Binding a Mixed Polar and Hydrophobic Surface on a Single-Stranded DNA-Binding Protein

A surface that mixes carboxylates with exposed hydrophobic groups poses a double problem: a partner must cover the greasy patches without stranding the charges beside them. The single-stranded DNA-binding protein of Candidatus Cloacimonadota presented such a site, spread over strands, loops, a helix and an acidic tail. The structures and binding effects described here were all computed, and none was measured.

Target: MSEIRLPSINRVLITGRLTADPNLNFTPDGVPVLNFRIASDRGYKDREGNWQKTVAFVSVSIWREQAERLAEVLHKGSAVFVEGRLQSRSWEIEGQKRNIVEISAWRIQNLQKVTVEVKEEAKEQEEISEAETQPPDDDLPF

Starting binder: QSRRELFRFLYRRLSPRMRRHFYRYYRRLRRYGVSPERIRRKLQRLVRAYRQGASQPEIMKMFFQMLREAYREANQ

Structure prediction before any mutation:
Amino acid sequence: MSEIRLPSINRVLITGRLTADPNLNFTPDGVPVLNFRIASDRGYKDREGNWQKTVAFVSVSIWREQAERLAEVLHKGSAVFVEGRLQSRSWEIEGQKRNIVEISAWRIQNLQKVTVEVKEEAKEQEEISEAETQPPDDDLPF
Amino acid sequence: QSRRELFRFLYRRLSPRMRRHFYRYYRRLRRYGVSPERIRRKLQRLVRAYRQGASQPEIMKMFFQMLREAYREANQ
């Protein structure tokens, strides 16, 4: 008897607010990554029918062009929508193994500054296209 | 050293992908209204860090932090 094959379903949709300013880093080969943590509130009714609130704290990473763009505008308290998948990260500190589960995001939207962010994205895309079609450094000070 | 000389020093030593980020950050500082002299001083700090052994990712993180500070000042 062969083992059961599980469907490959892993998708997360969540909203929350950043608990601190996000952390932008680069890999040795220049790929940007943004890491931050959100607090996501959820209401529920308790056993007696009273509304209560619980908070989930979730770590989020996002890569490449979105990482840089979001790192510039996101800050502690920013409200965001996050779409991605759960991913485990492991490392060792002084012989002790650490595990966390985080969201590896492919879509993040800044809910508090959408109008400003959309403006900046359009301008940034225009500049990137322009740079890609022109010789490098033509408009640099050297 | 001039702003141009400092920019070129770092730019020529960065990988192609990091050059694109570096150039974009430089352009964004100008857009946020950072004066040429303030940009020169920022670049000077980056060059000093590089000469003291900072890696390319560390240089880029430092430059981004300067950009983020400029953004916050422009949007207060």

The binder was a helical miniprotein of 76 residues. Its second and fourth helices lay against the target's folded body, around F26, E68 and E72, while its first and second helices met the tail. Each trial made replacements in the parent, meaning the best binder so far, and was judged against it.

The first trial was R8M+Y25E. Binder R8 had rested on target F142, while Y25, in the second helix, lay against target F26 and hydrogen-bonded to E68. With both replacements applied, predicted binding was greatly reduced. No reliable pose emerged. Glutamate probably removed the aromatic cover from F26 and set a negative charge beside E68, although R8M may have contributed.

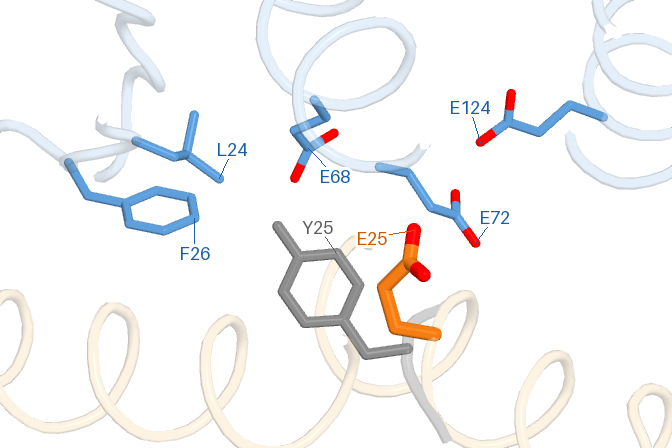
Y25E overlaid on the parent's pose near target F26 and E68, with the old side chain gray, the new one orange and target residues blue. Here and below, any dashes link polar atoms that lie close in one sampled model; the text follows the consensus of the predictions, so the two can differ.

The second trial was Y23F+R68L. Binder Y23 had touched L140 in the target's tail. R68, in the fourth helix, formed a salt bridge with target D21 and hydrogen bonds to the backbone of A71 and L74. The computed verdict was that binding worsened. The variant could not be placed with confidence. Leucine can make none of arginine's polar bonds, which seemed a greater loss than a tyrosine hydroxyl, but the two were not separated.

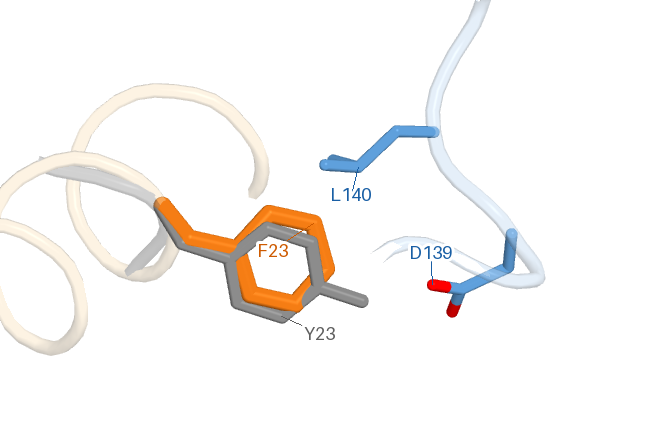
Y23F overlaid on the parent's pose near target D139 and L140.

The third trial was P36R+F64H. Binder P36, in the third helix, had no lasting target contact, and F64, in the fourth, sat against target L24, A71 and E72. In the model, this variant seemed to bind more strongly than the parent, and it became the new parent. R36 paired with target D139, while H64 kept the old packing and added a hydrogen bond to the backbone of E68. A ring with polar nitrogens plausibly suited this partly polar spot, though either replacement could have supplied the gain.

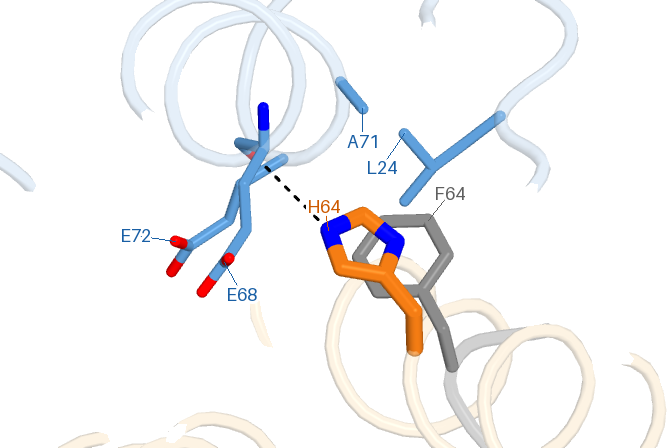
F64H among target L24, E68, A71 and E72.

The fourth trial was R30Q+R68E. Binder R30, in the second helix, had paired with target D139, and R68 held D21 and the nearby backbone. With these replacements, expected binding fell sharply. The prediction settled on no dependable arrangement. Glutamine could not form a salt bridge, and glutamate would probably repel the aspartate that R68 had attracted.

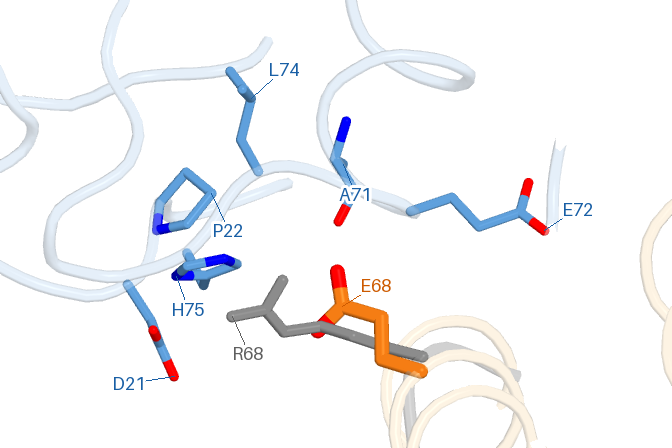
R68E overlaid on the parent's pose near target D21, A71 and L74.

The fifth trial was M18F alone. Binder M18, early in the second helix, had touched only target G30. The computed verdict was improved binding, and F18 was carried forward. The new ring kept that contact and also reached target F26. A broad, rigid side chain probably covered this exposed aromatic patch better than flexible methionine.

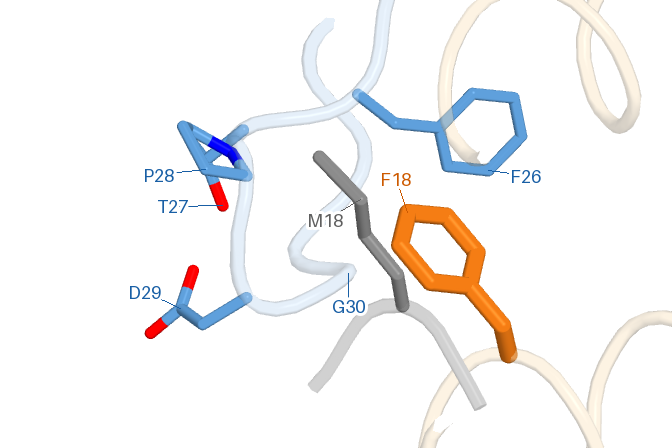
M18F beside target F26 and G30.

The sixth trial was Y25L+Y71M. Binder Y25 had bridged target F26 and E68, and Y71, in the fourth helix, leaned on target E72 and V73. This variant was predicted to bind far less strongly than the parent. Its position on the target was uncertain. Both replacements gave up a flat ring and a hydroxyl, suggesting that hydrophobic character alone was insufficient in at least one place.

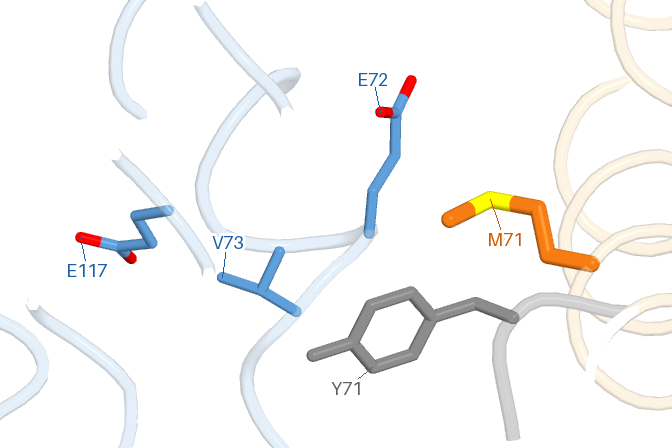
Y71M near target E72 and V73.

The seventh trial was R12E+R36L. Neither binder R12, in the first helix, nor R36 held a steady target contact in this parent. With both replaced, modelled binding was much reduced. The new residues made no steady contacts either, so contacts did not explain the result. Weaker long-range attraction to the acidic site was one possibility.

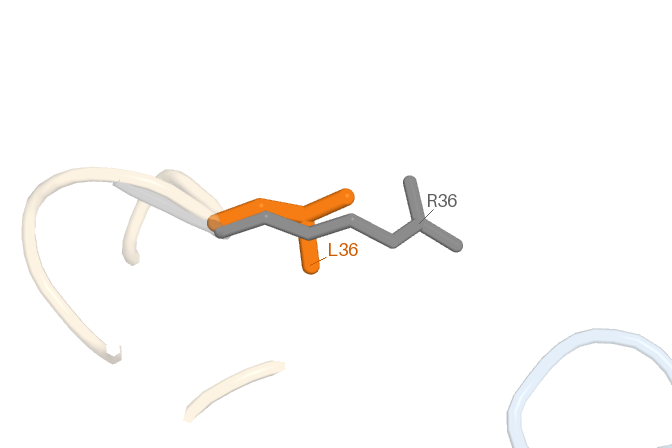
R36L, with the parent overlaid on the variant's pose and no target residue close enough to draw.

The eighth trial was H21L+R68Y. Binder H21, in the second helix, had nestled against target F26 and P32 and hydrogen-bonded to E68 and the G30 backbone. R68 still gripped target D21 and the backbone of A71 and L74. The predicted verdict was much worse binding. No convincing complex formed in the model. Leucine lacked histidine's hydrogen-bonding groups, and tyrosine lacked arginine's charge, so two polar anchors were probably weakened together.

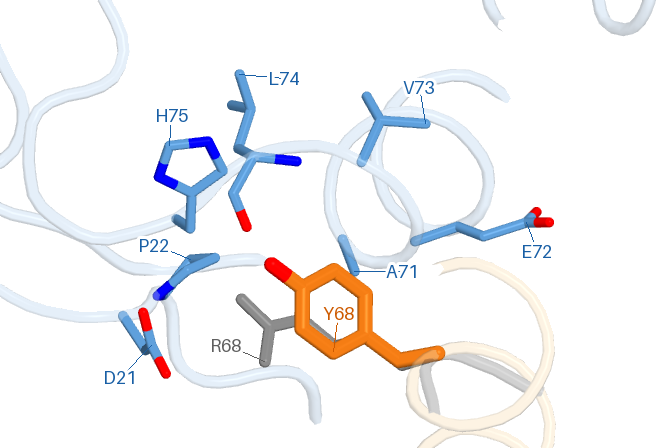
R68Y overlaid on the parent's pose near target D21, A71 and L74.

The ninth trial was R28K alone. Binder R28, in the second helix, had formed salt bridges with target E72 and E124. By prediction, the variant bound far less strongly than the parent. It yielded no trustworthy pose, although its charge was unchanged. In this parent, arginine's longer reach and broad guanidinium group may have been needed to span the two glutamates.

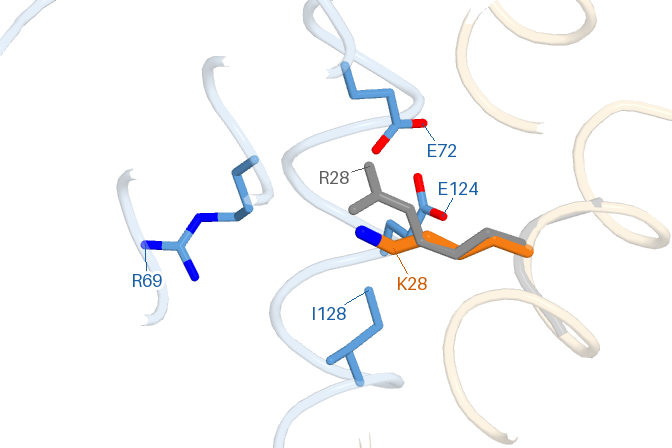
R28K overlaid on the parent's pose near target E72 and E124.

The tenth trial was R28Y+R31N. Binder R28 had linked target E72 and E124, while R31, a helical turn away, paired with target E127. With these replacements applied, computed binding dropped steeply. The pose was left unresolved. Neutral side chains could not reproduce those salt bridges, which probably loosened the helix from the acidic surface.

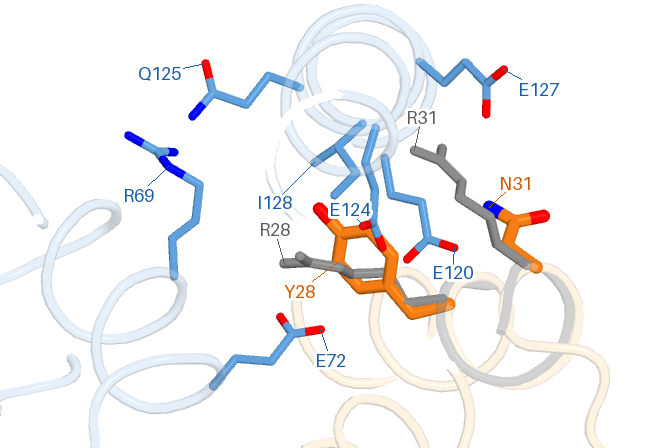
R28Y+R31N overlaid on the parent's pose near target E72, E124 and E127.

The eleventh trial was R4Y+R28D. Binder R4, in the first helix, had only grazed target L140, P141 and F142, whereas R28 engaged E72 and E124. The modelled verdict was severely worsened binding. The binder could not be reliably positioned. Repulsion between aspartate and the target's glutamates was the likeliest cause, though R4Y was not tested alone.

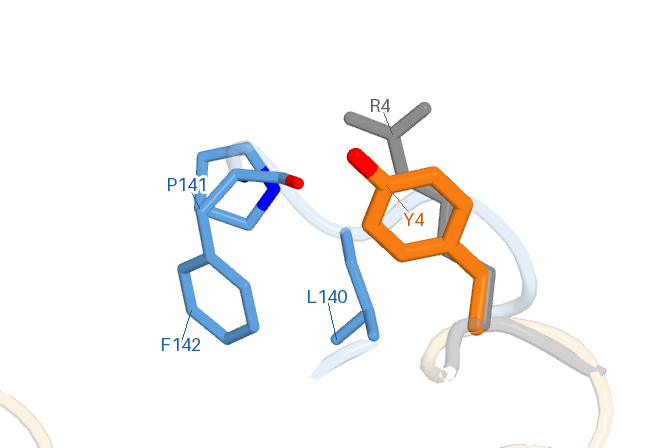
R4Y overlaid on the parent's pose near target L140, P141 and F142.

The twelfth trial was F18Q+R31K. Binder F18 had covered target F26 and G30, and R31 paired with E127. The variant was expected to bind much less strongly than the parent. Q18 kept G30 and hydrogen-bonded to the target's P28 backbone but lost F26, while K31 merely brushed target K123 and E127. Binder H21 also lost its packing on F26, and Y32 its packing on E72. The new hydrogen bond apparently could not offset the lost packing and salt bridge.

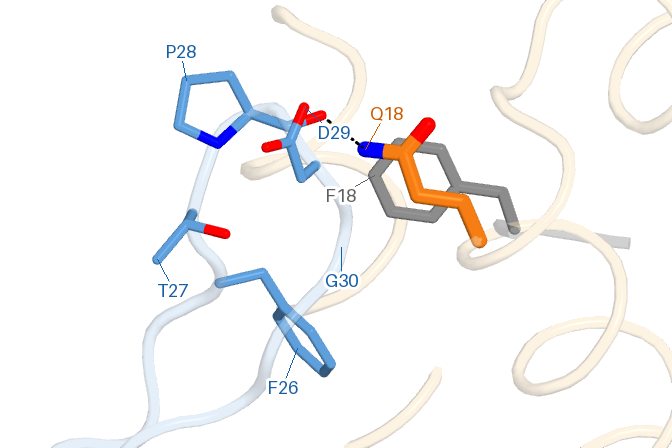
F18Q near target F26, P28 and G30.

The thirteenth trial was Y23V+M66F. Binder Y23 had rested on target P136 in this parent, and M66, in the fourth helix, had no stable target contact. With both applied, predicted binding was enhanced, and the variant became the parent. V23 now met the target's terminal F142, as did binder F7 and Y11, while F66 made no steady contact. Smaller valine may have opened a hydrophobic niche for the tail, although F66 could have helped through the binder's own packing.

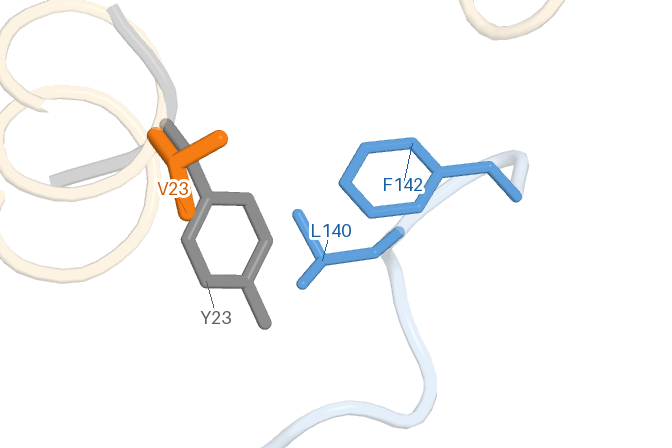
Y23V near target L140 and F142, with the parent overlaid on the variant's pose.

The fourteenth trial was R3A+R28K. Binder R3, in the first helix, had hydrogen-bonded to the backbone of target D139, and R28 now paired only with E72. The computed verdict was steady binding, and the parent was retained. K28 preserved the E72 salt bridge, A3 made no lasting contact, and binder R30 and R36 lost their bridges to D139. Lysine, so costly earlier, perhaps sufficed with only one glutamate to serve, though the changed parent and the accompanying R3A left this uncertain.

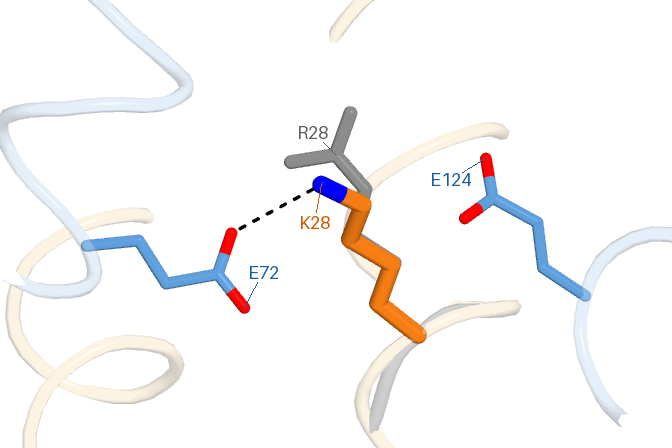
R28K near target E72 and E124, with the parent overlaid on the variant's pose.

The fifteenth trial was R28N+M60Y. Binder R28 had paired with target E72, and M60, in the fourth helix, pressed against target F26. The variant seemed, in the model, to bind far less strongly than the parent. No credible pose was found. Short, neutral asparagine probably forfeited the salt bridge, and tyrosine may have crowded F26.

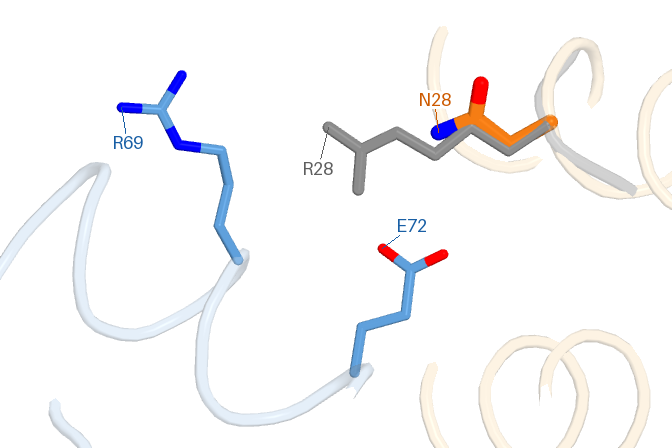
R28N overlaid on the parent's pose near target R69 and E72.

The sixteenth trial was R3E alone. Binder R3 had hydrogen-bonded to the backbone of target D139. With the charge reversed, predicted binding was roughly maintained, and the parent stayed. E3 scarcely reached target P141, and binder R36 lost its bridge to D139. As with R3A, the result suggested that these peripheral contacts contributed little.

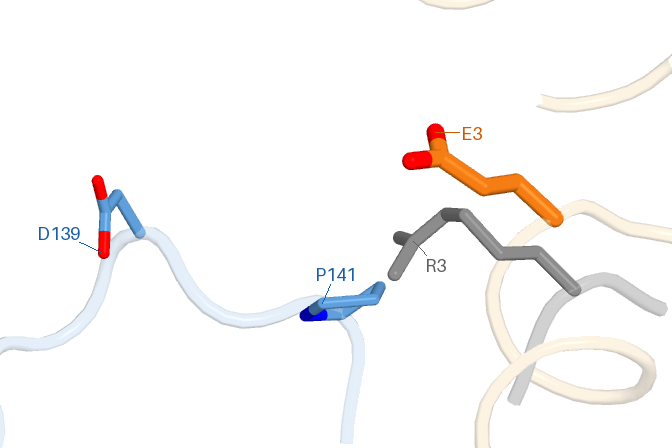
R3E near target D139 and P141.

The best design overall came from the thirteenth trial and carried M18F+Y23V+P36R+F64H+M66F. It was predicted to bind far better than the starting binder, with a confidently modelled interface.

Final binder: QSRRELFRFLYRRLSPRFRRHFVRYYRRLRRYGVSRERIRRKLQRLVRAYRQGASQPEIMKMFHQFLREAYREANQ

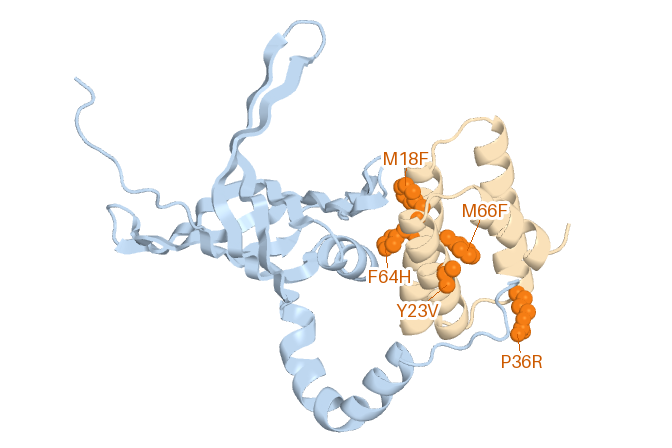
The whole final complex, with the target pale blue, the binder pale orange and the side chains that differ from the start as orange spheres.

The predictions favored a binder that surrounded target F26 with rings and hydrophobic groups, supplied by F18, H21, Y25, P57 and M60. Only the phenylalanine at position 18 was credited by a single replacement. Beside this patch, they favored rings that could also hydrogen-bond: binder H21, Y25 and H64 all bonded to target E68, while Y71 lay on target E72 and V73. At the tail, they favored a hydrophobic niche for target F142, built from binder F7, Y11 and the small V23.

The predictions also favored well-placed positive charge. Binder position 28 called for a cation facing target E72, with arginine the safer choice. Position 68 appeared to need arginine for target D21 and the neighboring backbone, although it was never changed alone. Binder position 3, by contrast, tolerated even an acid. The changes to avoid, mostly inferred from paired replacements, were neutral or acidic residues at binder positions 28 and 68, loss of the rings at 18, 21 and 25, and removal of several positive charges at once.